The starting design is a 91-residue minibinder that lays its strands and loops across an arginine-rich face of its target, a retron-type reverse transcriptase from Actinomycetes.

Target sequence: MPLLSEPYLRRALRQCGRRASAPGADDMTWGHLRREARVMLPQLAIELASGTWQPGPIRDVRLPTYTGKEMHTFIPTVRDRLVHRALRNALEPVLEASAFRDWVSGFRPRRNRITSLRQAAGYSRAGFRWVADLDVASVSEGATIDEVIDWHAEHIHDGTFLARLRTALAAMPSPIAPGSGLAPMLINLRLSQVDKRVSGLRVVRFADNYVAFARTREDAQEAFYTISDALLQLRLRPNEAKSRIRDDANVEDLFLIGG

Starting binder: MSYEDMSSEEAQKKVKNLVAILRKKYGDDFDSYMVDFGYLVAKLYVDSAKKLKKFLESKGVKSMLDPEIDGPVTVYINKKALLESDVDEEQ

Structure prediction before any mutation:
Amino acid sequence: MPLLSEPYLRRALRQCGRRASAPGADDMTWGHLRREARVMLPQLAIELASGTWQPGPIRDVRLPTYTGKEMHTFIPTVRDRLVHRALRNALEPVLEASAFRDWVSGFRPRRNRITSLRQAAGYSRAGFRWVADLDVASVSEGATIDEVIDWHAEHIHDGTFLARLRTALAAMPSPIAPGSGLAPMLINLRLSQVDKRVSGLRVVRFADNYVAFARTREDAQEAFYTISDALLQLRLRPNEAKSRIRDDANVEDLFLIGG
Amino acid sequence: MSYEDMSSEEAQKKVKNLVAILRKKYGDDFDSYMVDFGYLVAKLYVDSAKKLKKFLESKGVKSMLDPEIDGPVTVYINKKALLESDVDEEQ
């Protein structure tokens, strides 16, 4: 298991073990794992290579958000969160090269809200100022482990690696679980199936938000229907409360950069 | 100093100096940065990112954070506001 070997686990640890965060149900902290890394990382690499890695228990918590709204989230052990980071590091170059489109930003290296803003500004300058602004409802819900593995199998042919990914997913309360370090990439991969169907539109996606550009309100409405139909084919739906057609006078508001 | 009075080279140098101050202040928690489309986009681990947001707010500079699980969060800072602020003064 080269991409889950000790050197790659050590790189993953450098990415995620710097600060105190809520420990999982075994109460192990990142500090404890870092102090034991000389013993724990080689052992974990052997377990991943041999298929004997068993994920630990999940801590189920409710956390306040910055809006005061409560979020129900799931916290794996730091040992398992290390594996999630290593899996993400191994998958990311492959999915970046073959799954994710240039007009998609969020949870990708060097593709952030500013990337989406630049693309939107380009369409606006070209005269496409009517906007179908569509949020995807509950994008993390309803996927099965088999579906998630099948999406990866389009790009990855290493059955042993996919078996470790399946083990990681099966240990969570759902395949795309809130609080999982894999969830953002999995959302992008799920939506990559939708992206295939709508890539003919003048469209930008940031995370689970699609924005399509048109010269007229009627054409923006048609783009909205095209995106909605693609979502429904994949057992997703728009968030009707947050989705709308509008005349876009300020592209910065589309991606909430100014607040 | 007014941002409009700065040459492109002067603005770039001031951004590098400000980033150097921030990197010194937050140490290894300051992961990386880029400048694009009028924004300084920095990555810092969450506790330092929250301190940076509070510090910038005290200087009248708005910022936005994008979350991350067990990694550095992304902080978006308006470049003009940053360059016109007194963030580079020792306080």

The binder's Asp29, Asp36, Asp66, Glu68 and Asp70 form salt bridges with target arginines, while its Phe37, Tyr39 and Val41 gather around the target's Ile114. All structures and binding effects here are computed, so they are plausible estimates rather than measurements. Each trial is compared with the baseline, the best design so far.

Q: Tyr76 sits in the binder's fourth strand. What does Tyr76Phe do?

A: It brings a large predicted loss. Tyrosine rests against the target's Arg113 and hydrogen-bonds to its backbone; with phenylalanine, the binder cannot be placed reliably. Only the hydroxyl is removed, which suggests that this bond is an anchor.

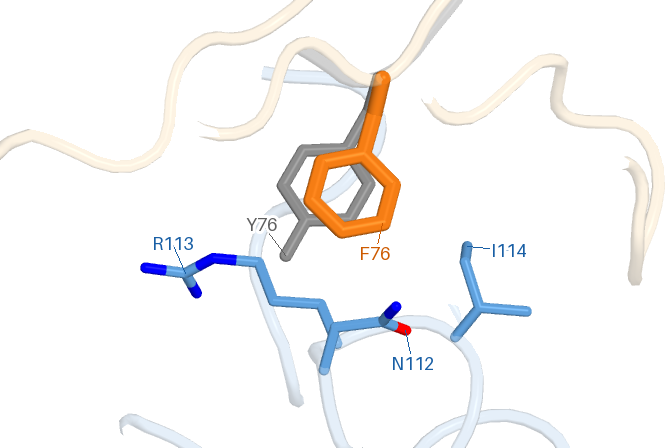
Tyr76Phe near target Asn112, Arg113 and Ile114, with the old side chain gray, the new one orange and target residues blue. Dashes in these pictures mark polar contacts in a single prediction; the text goes by what most predictions agree on, which may be fewer bonds.

Q: How does Glu68Gln, in the third strand, fare?

A: Computed binding goes down sharply. Glutamate bridges the target's Arg85 and Arg88, and the variant has no dependable pose. Glutamine is similar in size but neutral, so the charge probably matters.

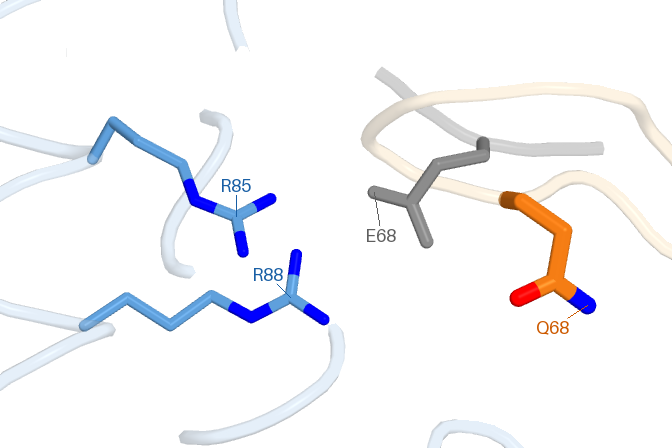
Glu68Gln beside target Arg85 and Arg88.

Q: What about Tyr39Gln, in the second strand?

A: This is a poorer predicted binder. Tyrosine contacts the target's Ile114 and Ile257, whereas glutamine keeps only Ile114, perhaps for lack of reach. Elsewhere, binder Glu68 and Ile69 lose their bonds to target Arg85.

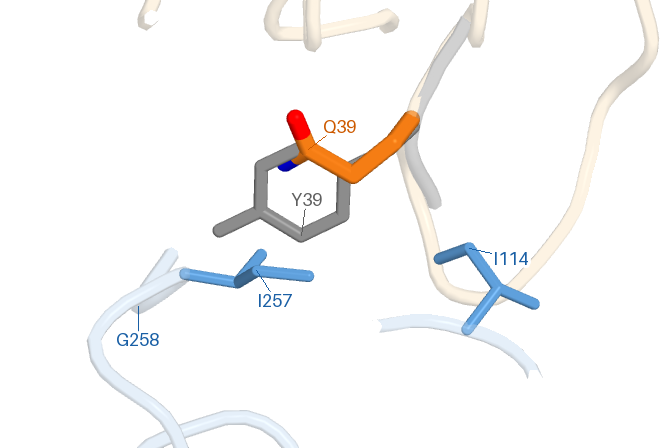
Tyr39Gln with target Ile114, Ile257 and Gly258.

Q: Phe37Ile exchanges one hydrophobic loop residue for another. What follows?

A: The mutation is predicted to be very damaging. The ring nestles among the target's Ile114, Leu117, Arg118 and Ala121, and with isoleucine no convincing complex emerges. A smaller, branched side chain presumably cannot cover this helical patch.

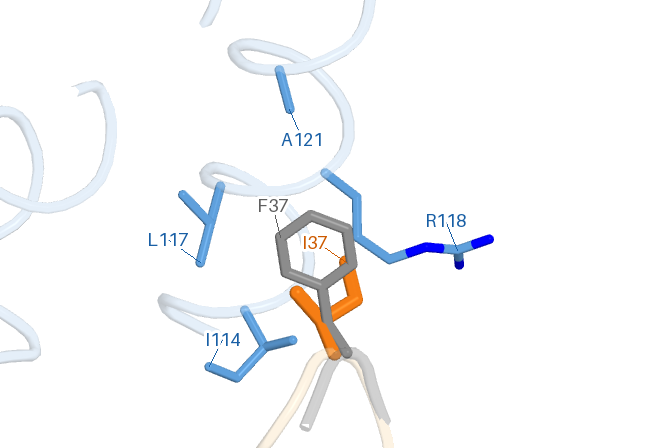
Phe37Ile among target Ile114, Leu117, Arg118 and Ala121.

Q: What happens when Asp66Lys reverses a charge in the third strand?

A: Computed binding falls steeply. Aspartate pairs with the target's Arg113, while lysine leaves the binder's placement uncertain. Both its positive charge and its greater length may suit this spot badly.

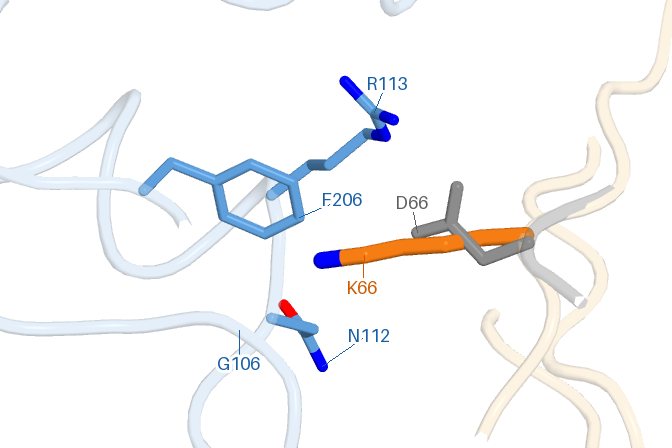
Asp66Lys near target Asn112, Arg113 and Phe206.

Q: Back at binder position 68, what does Glu68Thr do?

A: It makes a much poorer predicted binder. Short, neutral threonine gives up the bridges to target Arg85 and Arg88 and finds no lasting partner. The binder's Asp70 picks up Arg85, apparently without compensating, and loses contact with target Cys16 and its hydrogen bond to Trp30.

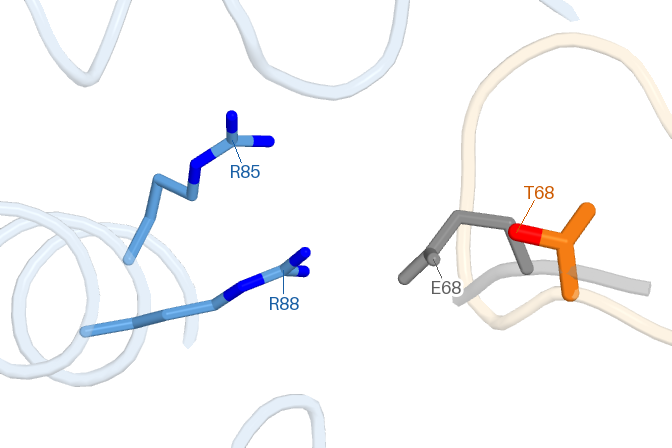
Glu68Thr with target Arg85 and Arg88.

Q: Asp36Phe puts a ring on the first strand. What is the result?

A: The predicted loss is large. Aspartate lies against the target's Ile114 and forms a salt bridge with Arg118; the variant yields no trustworthy pose. A ring might suit isoleucine, but probably cannot replace the charge pairing.

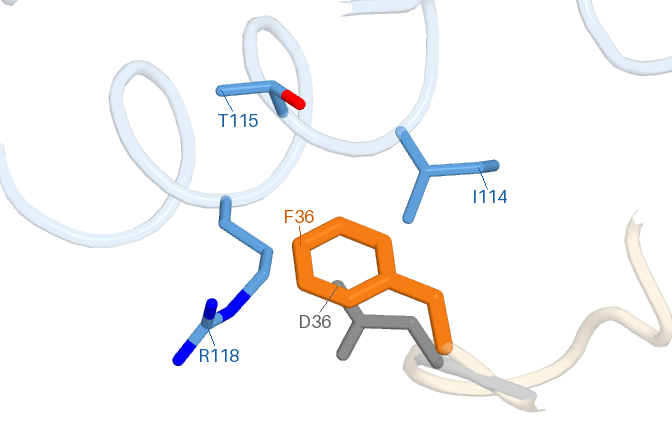
Asp36Phe beside target Ile114, Thr115 and Arg118.

Q: On the same strand, how does Met34Glu fare?

A: It is predicted to be helpful, and it joins the baseline. Both side chains only graze the target's Asn112, so the contacts do not explain the result. An extra negative charge may complement this positive surface from a distance.

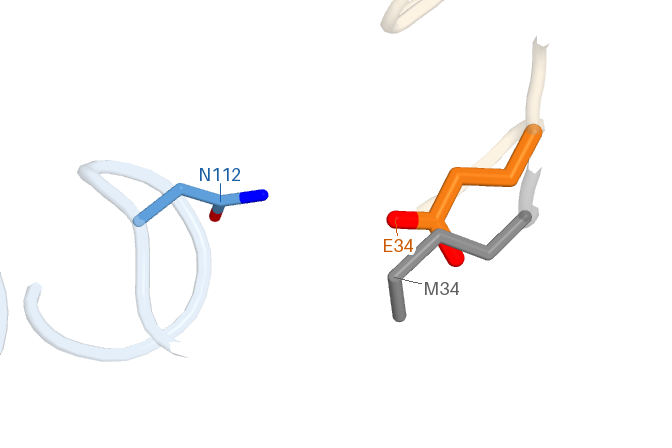
Met34Glu next to target Asn112.

Q: What does Tyr45Phe do in a binder loop?

A: It is predicted to be harmless, with no real gain, so the baseline stands. Tyrosine hydrogen-bonds to target Arg18 and leans on Arg18 and Arg19, whereas phenylalanine meets Cys16 and Gly17. The ring seems to have alternative resting places.

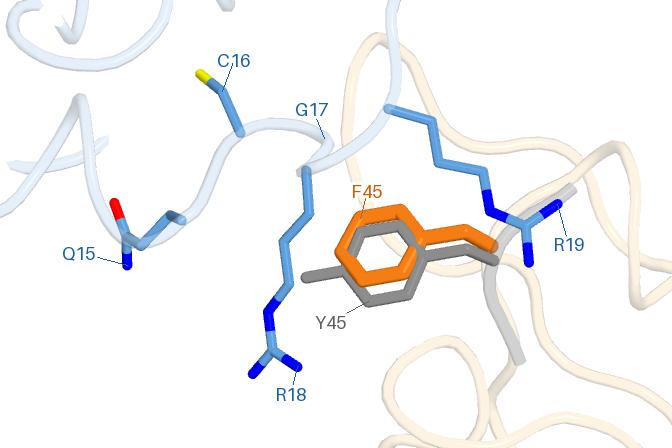
Tyr45Phe along the target stretch from Gln15 to Arg19.

Q: Glu68Leu places a hydrophobic residue in the third strand. What happens?

A: Computed binding goes far down. Leucine makes no steady contact where glutamate holds target Arg85 and Arg88, and the pose shifts. Binder Asp70 again takes up Arg85, while Ile69 loses its backbone bond there. Glutamine, threonine and leucine together point to a need for negative charge.

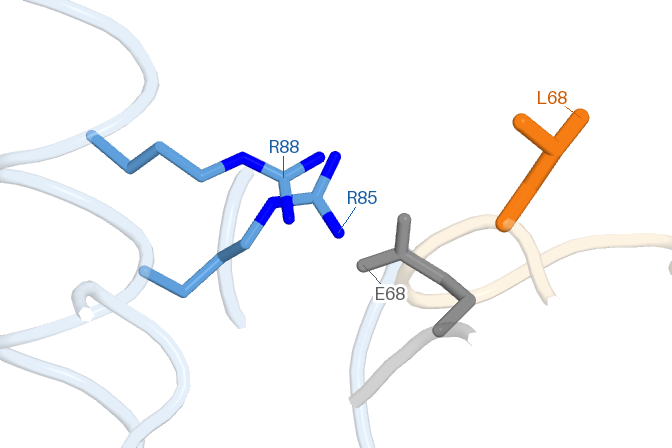
Glu68Leu near target Arg85 and Arg88.

Q: And Asp66Glu, which lengthens a third-strand acid by one carbon?

A: It is predicted to be strongly harmful. Glutamate keeps the salt bridge to target Arg113 and adds contact with Phe206, and further contacts appear elsewhere, so these do not account for the loss. Charge alone is evidently insufficient; aspartate's shorter reach may matter.

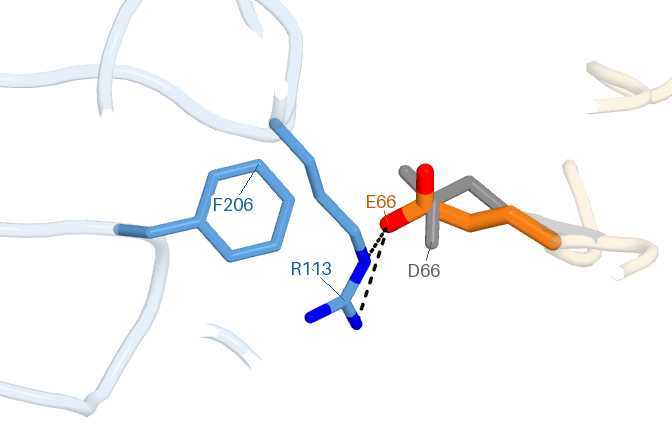
Asp66Glu with target Arg113 and Phe206.

Q: What comes of Tyr39Phe, in the second strand?

A: A predicted loss. Either ring touches the target's Ile114 and Ile257, leaving no obvious cause in the contacts. Taken with the glutamine trial, this suggests that both ring and hydroxyl contribute.

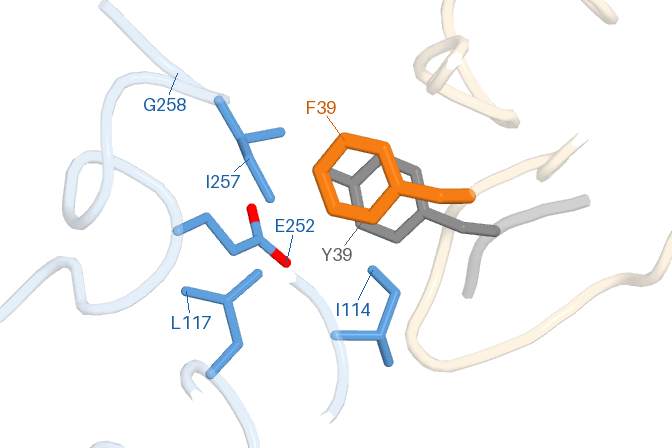
Tyr39Phe among target Ile114, Leu117, Glu252 and Ile257.

Q: Asp28Glu lengthens an acid in a loop. How does it fare?

A: Computed binding is essentially unchanged, and the baseline keeps aspartate. The old side chain brushes target Arg18 and Arg19, the new one only Arg18. So loose an association probably places little demand on length.

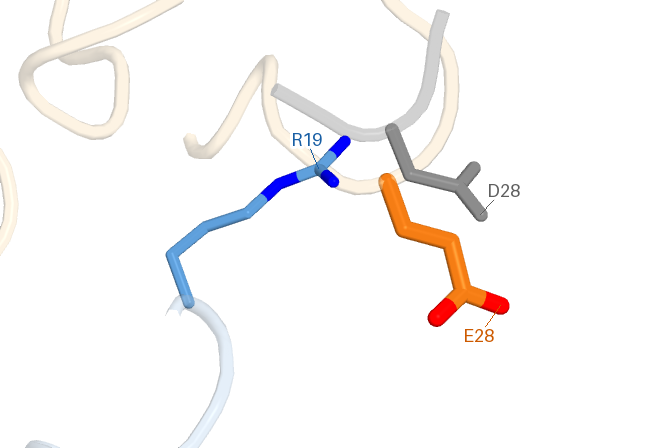
Asp28Glu near target Arg19.

Q: What does Val41His do in the second strand?

A: It is predicted to be severely damaging. In the baseline, valine only skims the target's Asn112 and Ile114, yet histidine leaves no well-defined pose. A larger, more polar residue may crowd the interface or unsettle the strand.

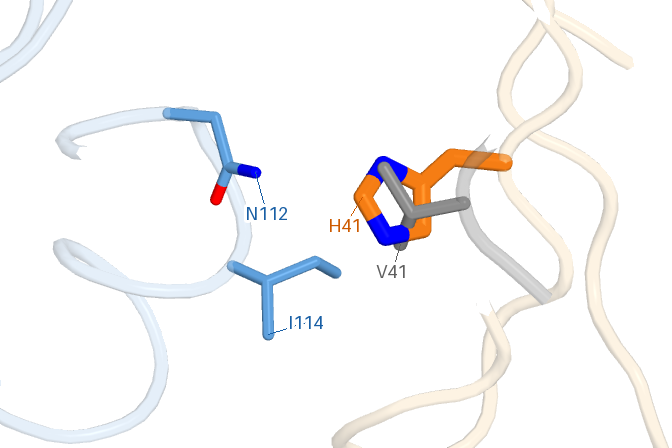
Val41His beside target Asn112 and Ile114.

Q: Ala49Pro puts proline in the binder's second helix. What follows?

A: Computed binding goes up, and the mutation enters the baseline alongside Met34Glu. Alanine has no regular target contact and proline only brushes Arg19, but the pose shifts. Binder Asp29 gains a salt bridge to target Arg18, and binder Tyr45 and Asp47 meet target Gln15 and Arg19, respectively. Some contacts go, including binder Phe37 with target Ile114. Proline restricts the backbone, so it may act by repositioning the neighboring loop.

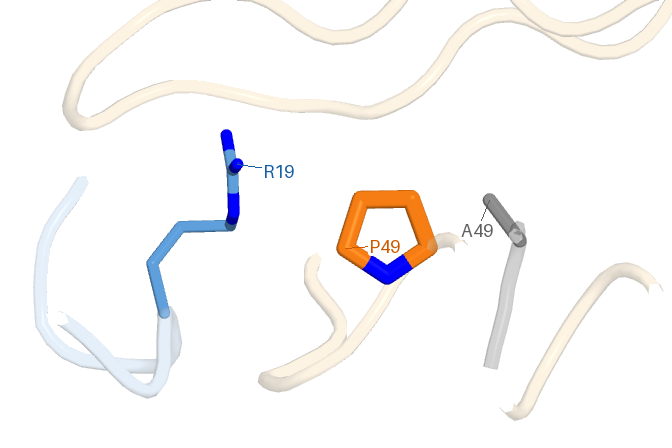
Ala49Pro near target Arg19.

Q: On this new baseline, what does the loop mutation Tyr45Phe do?

A: It is again predicted to be tolerated, and is not carried forward. The ring keeps target Arg18 but leaves Gln15, while binder Asp31 replaces Asp29 in bridging to Arg18. This hydroxyl appears dispensable in both settings.

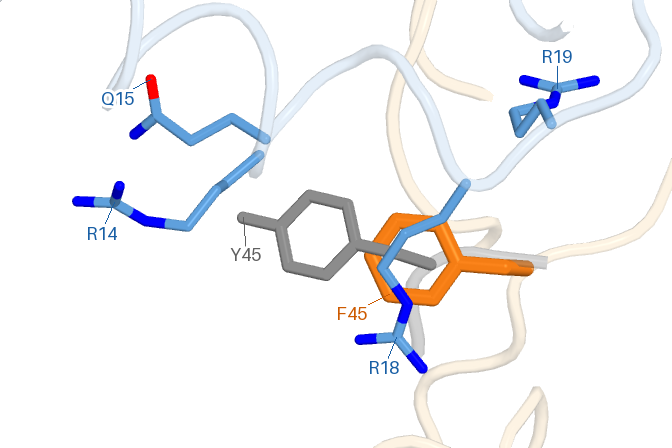
Tyr45Phe with target Arg14, Gln15, Arg18 and Arg19.

Q: Next door in that loop, what about Val46Asp?

A: Computed binding stays about level, so valine remains. Valine lightly touches target Arg18 and Arg19, whereas aspartate hydrogen-bonds to the backbone of Arg18, Arg19 and Ala20. Other contacts come and go, and these trades, or the cost of stripping water from an acid, may cancel the benefit.

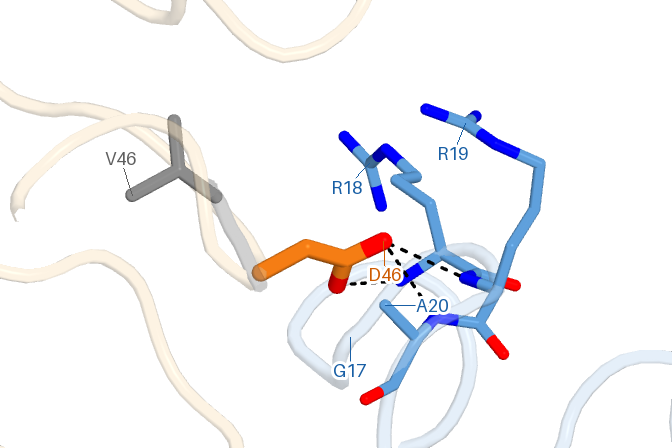
Val46Asp along target Gly17, Arg18, Arg19 and Ala20.

The best design overall carries Met34Glu and Ala49Pro. It is a far better predicted binder than the start, with a confidently modelled interface.

Final binder: MSYEDMSSEEAQKKVKNLVAILRKKYGDDFDSYEVDFGYLVAKLYVDSPKKLKKFLESKGVKSMLDPEIDGPVTVYINKKALLESDVDEEQ

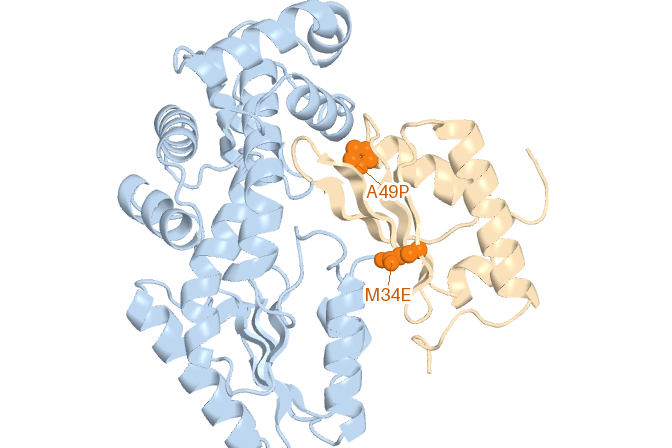
The final complex, with the target pale blue, the binder pale orange and the side chains from Met34Glu and Ala49Pro as orange spheres.

For this target, the predictions favor precisely placed acids. Binder Asp36 pairs with target Arg118, Asp66 with Arg113, and Glu68 with Arg85 and Arg88. They also favor particular aromatics: binder Phe37 against the target helix bearing Leu117 and Ala121, Tyr76 bonded to the backbone of target Arg113, and Tyr39 against target Ile114, with a hydrogen bond to Glu252 in the final model.

At the margins, the predictions favor glutamate at binder position 34 and proline at 49, while positions 28, 45 and 46 tolerate the mutations tried. They argue against removing the anchoring charges, lengthening Asp66, dropping the hydroxyl of Tyr39 or Tyr76, trading Phe37 for isoleucine, or replacing the small Val41 with histidine.